# Mutating an antibody Fv against a DUF3788 family protein

The target is a DUF3788 family protein: MAISAFDDRSKQPTEEYLKATLGSAYALWTDLQNQIALTYSASPEWGYASKKSGWGMRMRAEKGKRVVLYMTPCKDYFIASFALGEKAVEALHESDLPASVLEIIDSAQKYVEGRAVRLEVRSAADVSSVVKIAAAKMAN

The starting Fv, with heavy (H:) and light (L:) chains each numbered sequentially: VH: QVQLVQSGAEVKKPGASVKVSCKASGYNFNMFLIHWVRQAPGQGLEWMGYIYPGKGETKYNEKFKGKATMTSDTSASTAYMELSSLRSDDTAVYYCARSFLAVYTLDYWGQGTTVTVSS VL: DIVMTQSPSTLSASVGDRVTITCKASQSIFYYLAWYQQKPGKAPKLLISDATTLKSGVPSRFSGSGSGTEFTLTISSLQPDDFATYFCQQYRSLPLTFGQGTKLEIK

Modelled complex:
């Protein structure tokens, strides 16, 4: 099974199917998407990454064409993903993020493009954490 | 302990300018925004803009463009706001406050600087 | 600009009372709302972020609720230290905007 609930390369997710799949998490998804779009003048881009990953949404900022985050729809939740540079990680240790979130960031696998941080989003508190991580990424 | 300490009260005549300072301590100055907020006598709070000392970037409330200039000195962990062409309706208390980048809650505030403009 | 409207403008209450202050946004701000307490001659103090989350050190008698366009600050049992002016602030978008304030007076 792909990480995304949408694993058919030939079928980009429709808003109708996205809402049905995300269930109660759909409100969190749309609020986060709108907040990121507003704050960073970011545009959504659907993409199919691989058979393992499936379909996800990339939010790309107008300034510098930087990817703010990836949002991967799952059944009744979604995953917010970031490639974080070390300056962003340093900034997040100055923030009021929950210790559990900081531990996820600190233990994340390092790659050439940064740390691969993934957070499940199931509540407004999770969205708040994602917004803080996006702020640190885009400031650095 | 996070602390923002502002410069002292100022009395100015119309047409003059004033520069208010905000010295930060107890945290990494380059990792937070410094906002400026004014409160006219007997009135509410009005956001003026911010500076990000880490990159020298500023964002102004359109209302205060041309009136306020925000700068910082990272080596002194100090933010500044200069008000130009002062008028009597610029009389207010001016606060600095910090936020974690674009998460714009203002978690620590300076004690305020009273600027009085009178002829 | 997002307009924040508080009610009431002034509230008289006694120690031990449960008091409620309301803040209305001119458009949805989801949960991007903060509450501040300001005592005379002092800077505002952050009480609540994200509509409901108490800042460390804030007494548990304070609580926030709401989302979208309507928000409430509640003090469950008023104490002498709570007489102050309270402001809401939206941070969904720039410019940041504050409610006009609610002055809480002792009766």
């Amino acid at each position: 099974m792909a990480i995304s609930a949408f694993d058919d390369r030939s079928k980009q997710p429709t808003e109708e199917y996205l809402k049905a799949t995300l269930g109660s998490a759909y409100a969190l998804w749309t609020d986060l998407q709108n907040q990121i779009a507003l704050t960073y003048s970011a545009s959504p881009e659907w993409g199919y990454a691989s058979k393992k990953s499936g379909w996800g949404m990339r939010m790309r900022a107008e300034k510098g064409k930087r990817v703010v985050l990836y949002m991967t729809p799952c059944k009744d939740y979604f995953i917010a993903s970031f490639a974080l540079g070390e300056k962003a990680v340093e900034a997040l240790h100055e923030s009021d993020l929950p210790a559990s979130v900081l531990e996820i960031i600190d233990s994340a696998q390092k790659y050439v493009e940064g740390r691969a941080v993934r957070l499940e989003v199931r509540s407004a508190a999770d969205v708040s954490s994602v917004v803080k991580i996006a702020a640190a990424k885009m400031a650095n | 302990q996070v602390q923002l300490v502002q410069s002292g009260a100022e009395v100015k005549k119309p047409g003059a300018s004033v520069k208010v300072s905000c010295k930060a301590s107890g945290y990494n100055f380059n990792m937070f925004l410094i906002h400026w907020v004014r409160q006219a006598p007997g009135q509410g709070l009005e956001w003026m803009g911010y500076i990000y000392p880490g990159k020298g970037e500023t964002k102004y409330n359109e209302k205060f463009k041309g009136k306020a200039t925000m700068t910082s000195d990272t080596s002194a962990s100090t933010a500044y706001m200069e008000l130009s062409s002062l008028r009597s309706d610029d009389t207010a208390v001016y606060y600095c406050a910090r936020s974690f980048l674009a998460v714009y809650t203002l978690d620590y505030w300076g004690q305020g600087t009273t600027v009085t403009v009178s002829s | 600009d997002i307009v924040m409207t508080q009610s009431p403008s002034t509230l008289s209450a006694s120690v031990g009372d449960r008091v409620t202050i309301t803040c209305k946004a001119s458009q949805s701000i989801f949960y991007y709302l903060a509450w501040y307490q300001q005592k005379p001659g002092k800077a505002p103090k952050l009480l609540i972020s994200d509509a409901t989350t108490l800042k460390s050190g804030v007494p548990s008698r304070f609580s926030g609720s709401g989302s979208g366009t309507e928000f409430t600050l509640t003090i469950s049992s008023l104490q002498p230290d709570d007489f102050a002016t309270y402001f809401c602030q939206q941070y969904r978008s720039l410019p940041l905007t504050f409610g006009q304030g609610t002055k809480l007076e002792i009766k």

All structures and binding effects here are model predictions, so experiments might tell a different story.

## F to N at position L:30

Does F to N at position L:30 improve recognition of the target? No, predicted recognition worsens sharply. In the parent, our best design so far, this CDR-L1 ring rests against target D31. The mutant cannot be placed reliably, so blaming the lost packing is only an inference. The parent stays.

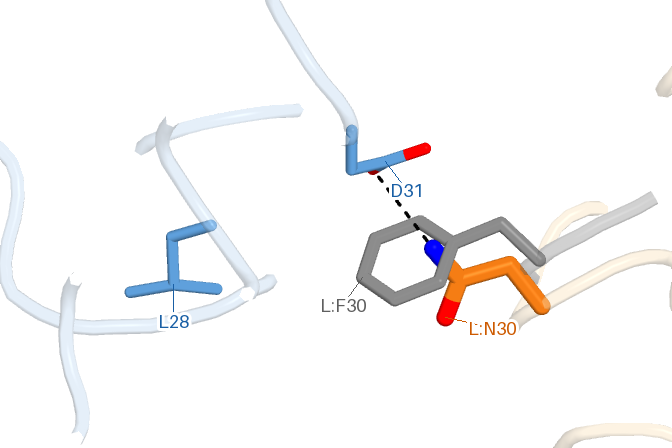
F to N at position L:30 near target L28 and D31, with the old side chain gray, the new one orange and target residues blue. Throughout, dashed lines are the polar contacts of just the one model drawn; only those that persist from model to model count as bonds in the text.

## M to F at position H:31, K to R at L:55

Would these two mutations help or hurt the interaction? They are predicted to help, and both carry forward. Like the methionine, H:F31 lies against target E90, A91 and E94, where a rigid ring may fit more snugly. Elsewhere, H:Y52 gains a hydrogen bond to the backbone of target A139. Neither side chain at L:55 holds a steady contact here, though either mutation could contribute.

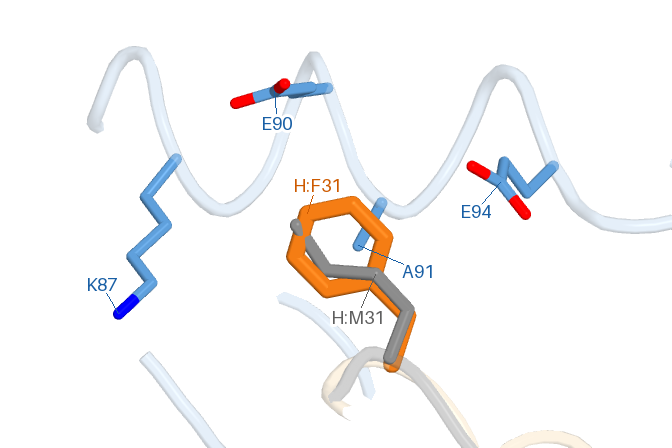
M to F at position H:31, beside target E90, A91 and E94.

## R to Y at position L:92

How does this mutant compare with the parent in affinity? It is predicted to match closely, and the parent is kept. In CDR-L3, L:R92 hydrogen-bonds to target Q35 through both backbone and side chain, and touches L38. Tyrosine loses those bonds but leans on both target residues, perhaps making up the difference.

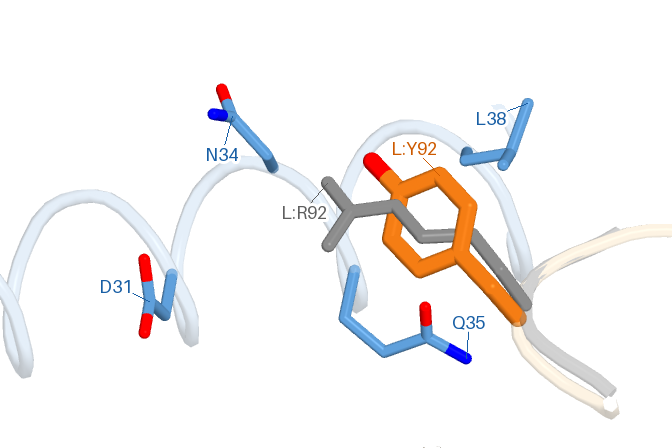
R to Y at position L:92, beside target Q35 and L38.

## F to M at position H:31, L to A at H:101

Is binding preserved, improved or reduced by this pair? Predicted binding is greatly reduced, with no trustworthy pose, so neither is kept. H:L101, in CDR-H3, covers target A135, A136 and A139, a patch that alanine is probably too short to fill. Methionine at H:31 docked in the starting design, which casts suspicion on H:101 without isolating it.

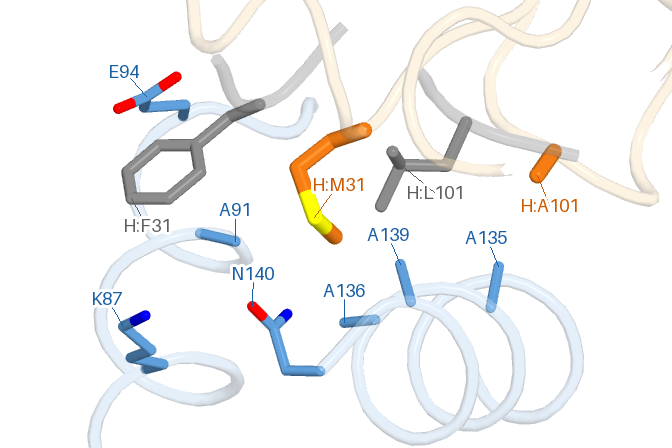
F to M at position H:31 and L to A at H:101, with target A91, E94, A135, A136 and A139.

## Y to R at position L:32

Does Y to R at position L:32 make a weaker binder? No, a stronger one by prediction, and it becomes the parent. The tyrosine sits against target Q35. Arginine keeps that contact and adds a salt bridge to target D31. The charge pairing plausibly outweighs a contact lost between H:V103 and target V131.

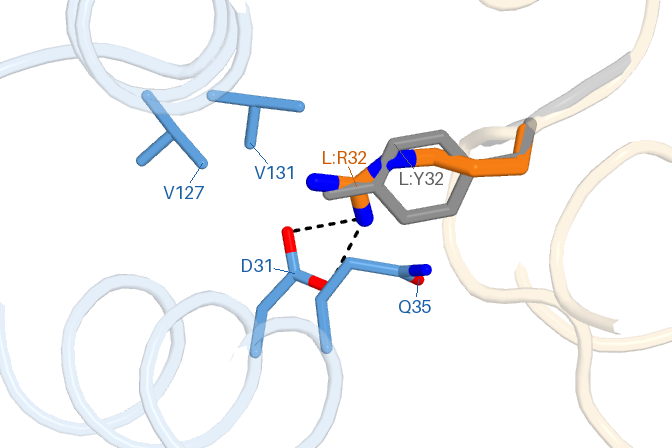
Y to R at position L:32, with target D31, Q35 and V131.

## R to G at position L:32, R to K at L:92, S to G at L:93

Do these three mutations improve recognition? No, modelled recognition worsens, and the parent stands. Glycine at L:32 gives up target D31 and Q35. L:K92 takes over the salt bridge to D31 and still touches Q35 and L38, but loses the arginine's N34 contact and backbone hydrogen bond to Q35. L:93 has no stable contact either way. Supplying the charge from another position apparently cannot cover these losses, and two glycines may also loosen the loops.

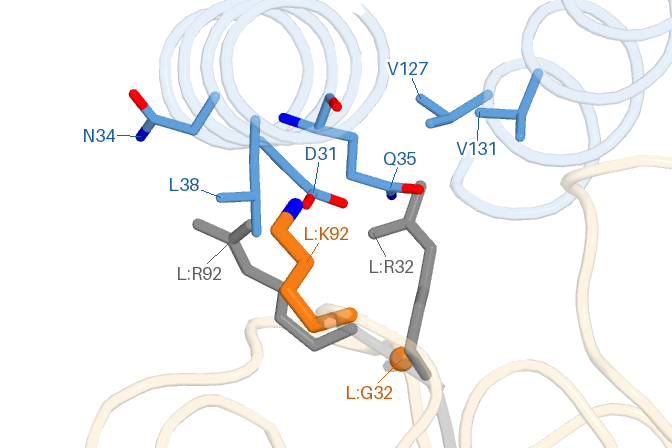
R to K at position L:92 and R to G at L:32, with target D31, N34, Q35 and L38.

## F to H at position H:31, L to N at H:33, T to N at H:105

Would this trio help or hurt? It helps in the prediction, and all three join the parent. Histidine offers both a ring and polar nitrogens: H:H31 stays against target E90 and A91 and now hydrogen-bonds to E94.

H:33 and H:105 make no lasting target contact before or after, though they might influence loop shape. Elsewhere, H:V103 regains target V131, L:F30 reaches L28, and L:R32 hydrogen-bonds to Q35. The credit belongs to the set.

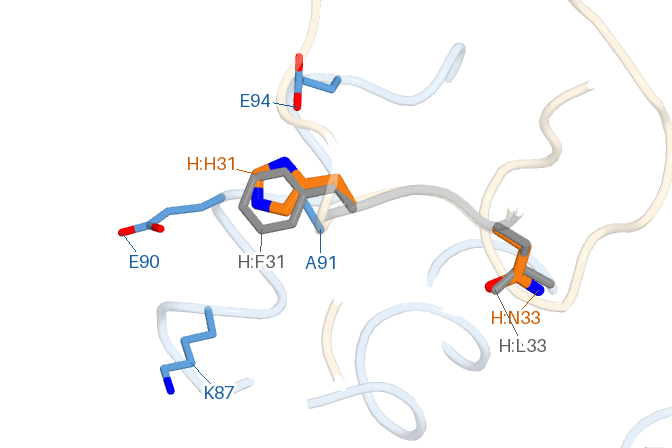
F to H at position H:31 and L to N at H:33, with target E90, A91 and E94.

## F to N at position L:30, in the current parent

How does this mutation compare with the parent now? Predicted affinity is about the same, and the parent is retained. The ring's packing against target L28 is lost, but L:N30 stays on D31 and hydrogen-bonds to it. Neighboring L:Y31 adds its own bond to D31 and a contact with V127. The same mutation was very costly earlier, so the intervening changes may have made the ring dispensable.

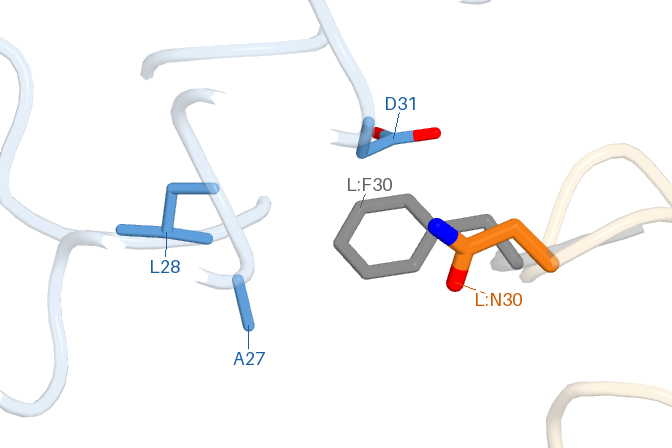
F to N at position L:30, beside target A27, L28 and D31.

## F to Y at position H:100, A to P at H:102

Is binding preserved, improved or reduced after these CDR-H3 mutations? Computed binding falls steeply, no dependable pose emerges, and both are dropped. H:F100 nestles among target A91, L92, S95, K132 and A136, while H:A102 only grazes T39, Y40 and A135. A hydroxyl may be unwelcome in the ring's largely nonpolar site, or proline may distort the loop.

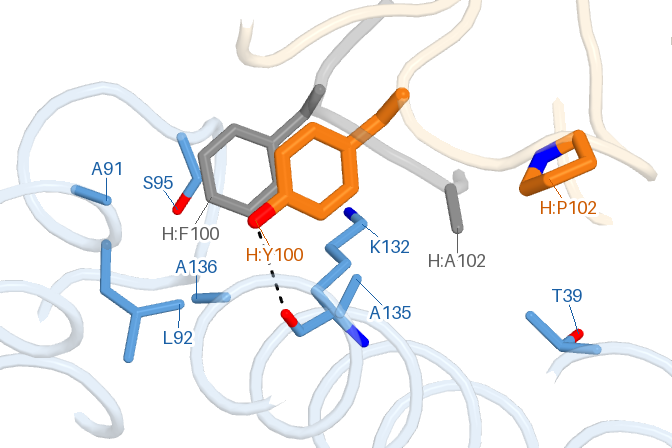
F to Y at position H:100 and A to P at H:102, with target T39, L92, K132 and A136.

## F to Y at position L:30

Does tyrosine at L:30 weaken the binder? No, predicted binding is essentially unchanged, and the parent stays. The ring remains on target D31 and trades L28 for N34, apparently an even exchange.

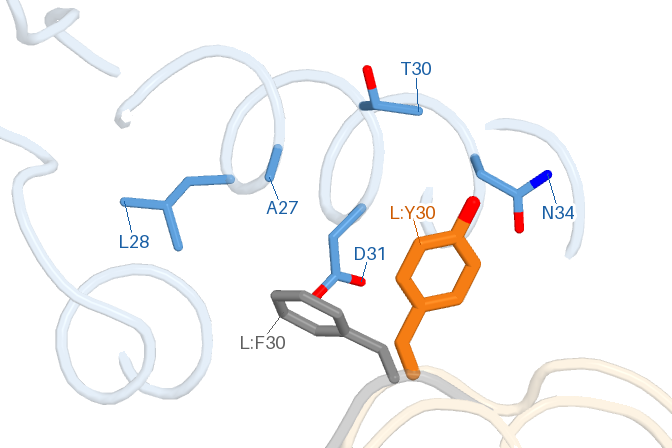
F to Y at position L:30, with target L28, D31 and N34.

## Y to N at position H:27, K to S at H:55, L to V at H:101

Does this combination improve recognition? No, it is predicted to be far worse and is set aside. H:N27 loses a faint contact with target E94, and H:S55 loses the hydrogen bond to the A139 backbone. The shorter H:V101 merely brushes target T39, Y40 and A135 instead of covering the alanine patch.

The binder shifts, costing H:H31 its packing against E90 and A91, and H:N28 its backbone bond to E94. New CDR-H3 contacts with target L38, T39 and A135 seem to be poor compensation.

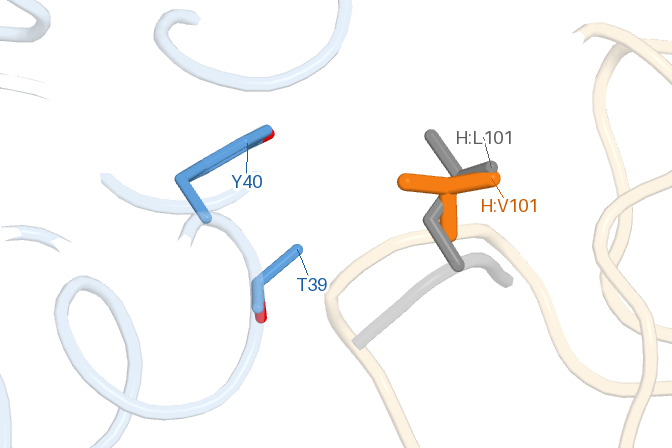
L to V at position H:101 near target T39 and Y40, with the old binder laid onto the new pose.

## L to E at position H:101

Would glutamate at H:101 help or hurt? It is predicted to hurt badly, so leucine stays. There is no reliable pose to inspect, but this time the position is tested alone. Target A135, A136 and A139 offer methyl side chains, which suit leucine and would probably do little to repay a carboxylate for shedding water.

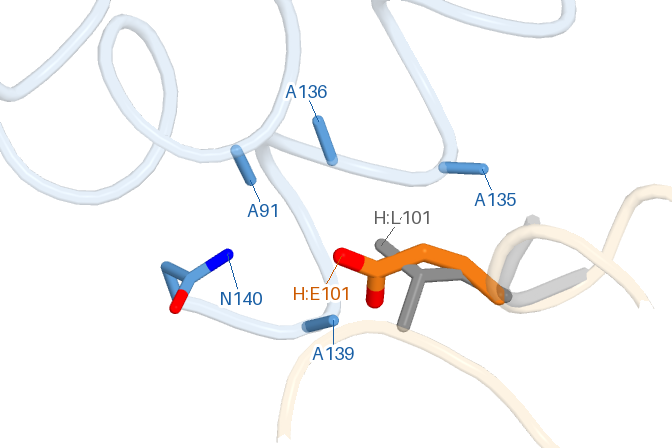
L to E at position H:101, with target A135, A136 and A139.

## H to D at position H:31, L to I at H:101, S to F at L:93

How does this mutant's affinity compare with the parent's? It is predicted to fall far short and is discarded. With no convincing pose, contacts cannot say why. Aspartate could repel target E90 and E94, isoleucine's branching could fit the alanine patch poorly, and phenylalanine could crowd target L38, which serine only skims.

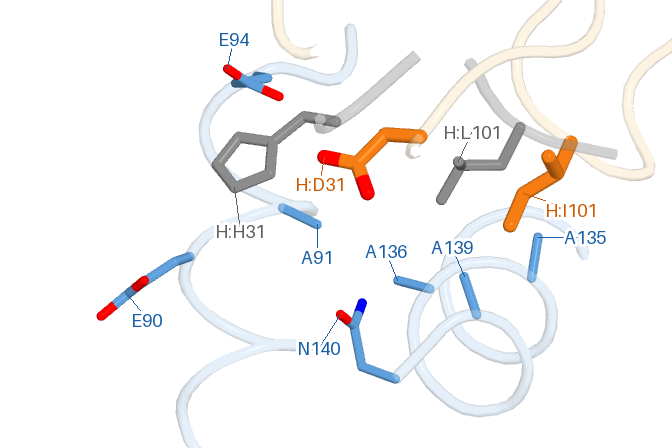
L to I at position H:101 and H to D at H:31, with target E90, E94, A135, A136 and A139.

## H to S at position H:31, L to Y at H:101

Is binding preserved, improved or reduced with these two? Predicted binding is much reduced, and the parent remains. H:S31 loses target E90 and the bond to E94, and scarcely reaches A91. H:Y101 keeps target A135 and A139 but swaps A136 for M138. Packing also disappears between H:V103 and V131, L:F30 and L28, and L:R32 and Q35, suggesting a looser fit overall.

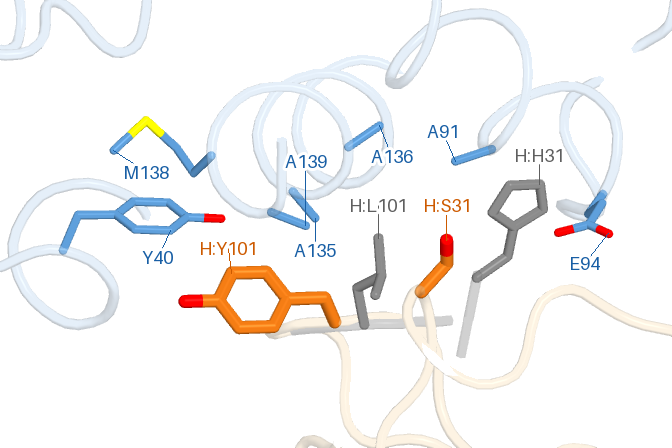
L to Y at position H:101 and H to S at H:31, with target A91, E94, A135, M138 and A139.

## The best design and what the target wants

The best design combines M to H at position H:31, L to N at H:33, T to N at H:105, Y to R at L:32 and K to R at L:55. Its interface is confidently modelled, and it is predicted to bind far better than the start.

Its sequence: VH: QVQLVQSGAEVKKPGASVKVSCKASGYNFNHFNIHWVRQAPGQGLEWMGYIYPGKGETKYNEKFKGKATMTSDTSASTAYMELSSLRSDDTAVYYCARSFLAVYNLDYWGQGTTVTVSS VL: DIVMTQSPSTLSASVGDRVTITCKASQSIFYRLAWYQQKPGKAPKLLISDATTLRSGVPSRFSGSGSGTEFTLTISSLQPDDFATYFCQQYRSLPLTFGQGTKLEIK

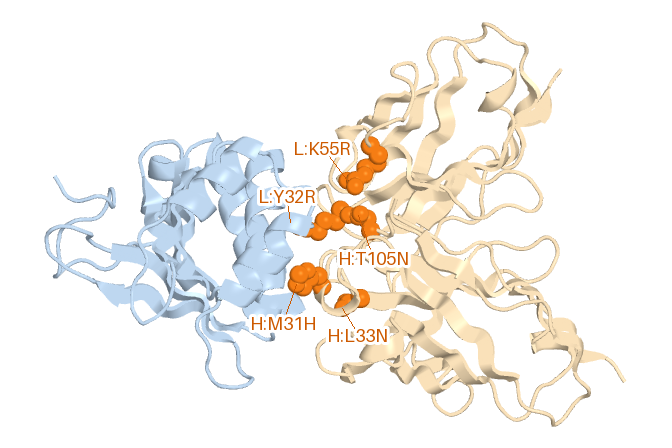
The whole complex, target pale blue and binder pale orange, with side chains that differ from the start as orange spheres.

The predictions favor a hydrophobic CDR-H3: phenylalanine at H:100 between target L92 and A136, leucine at H:101 on the alanine patch, and valine at H:103 against V131 and K132.

Around that core, they favor partners for the target's acids. H:H31 hydrogen-bonds to E94, L:R32 pairs with D31, and L:R55, initially without a steady contact, forms a salt bridge to D96 in this design. Hydrogen bonds from H:K55 to target A139, L:D50 to S128 and L:R92 to Q35 add to the rim. L:92 also tolerates tyrosine, and L:30 accepts tyrosine or asparagine in the improved design.

The predictions argue against a negative charge at H:101 and urge caution with any replacement there. Every mutant lacking that leucine fares far worse, although only glutamate is tested alone. They also disfavor the combinations that alter H:F100, put aspartate or serine at H:31, or strip the side chain from L:32.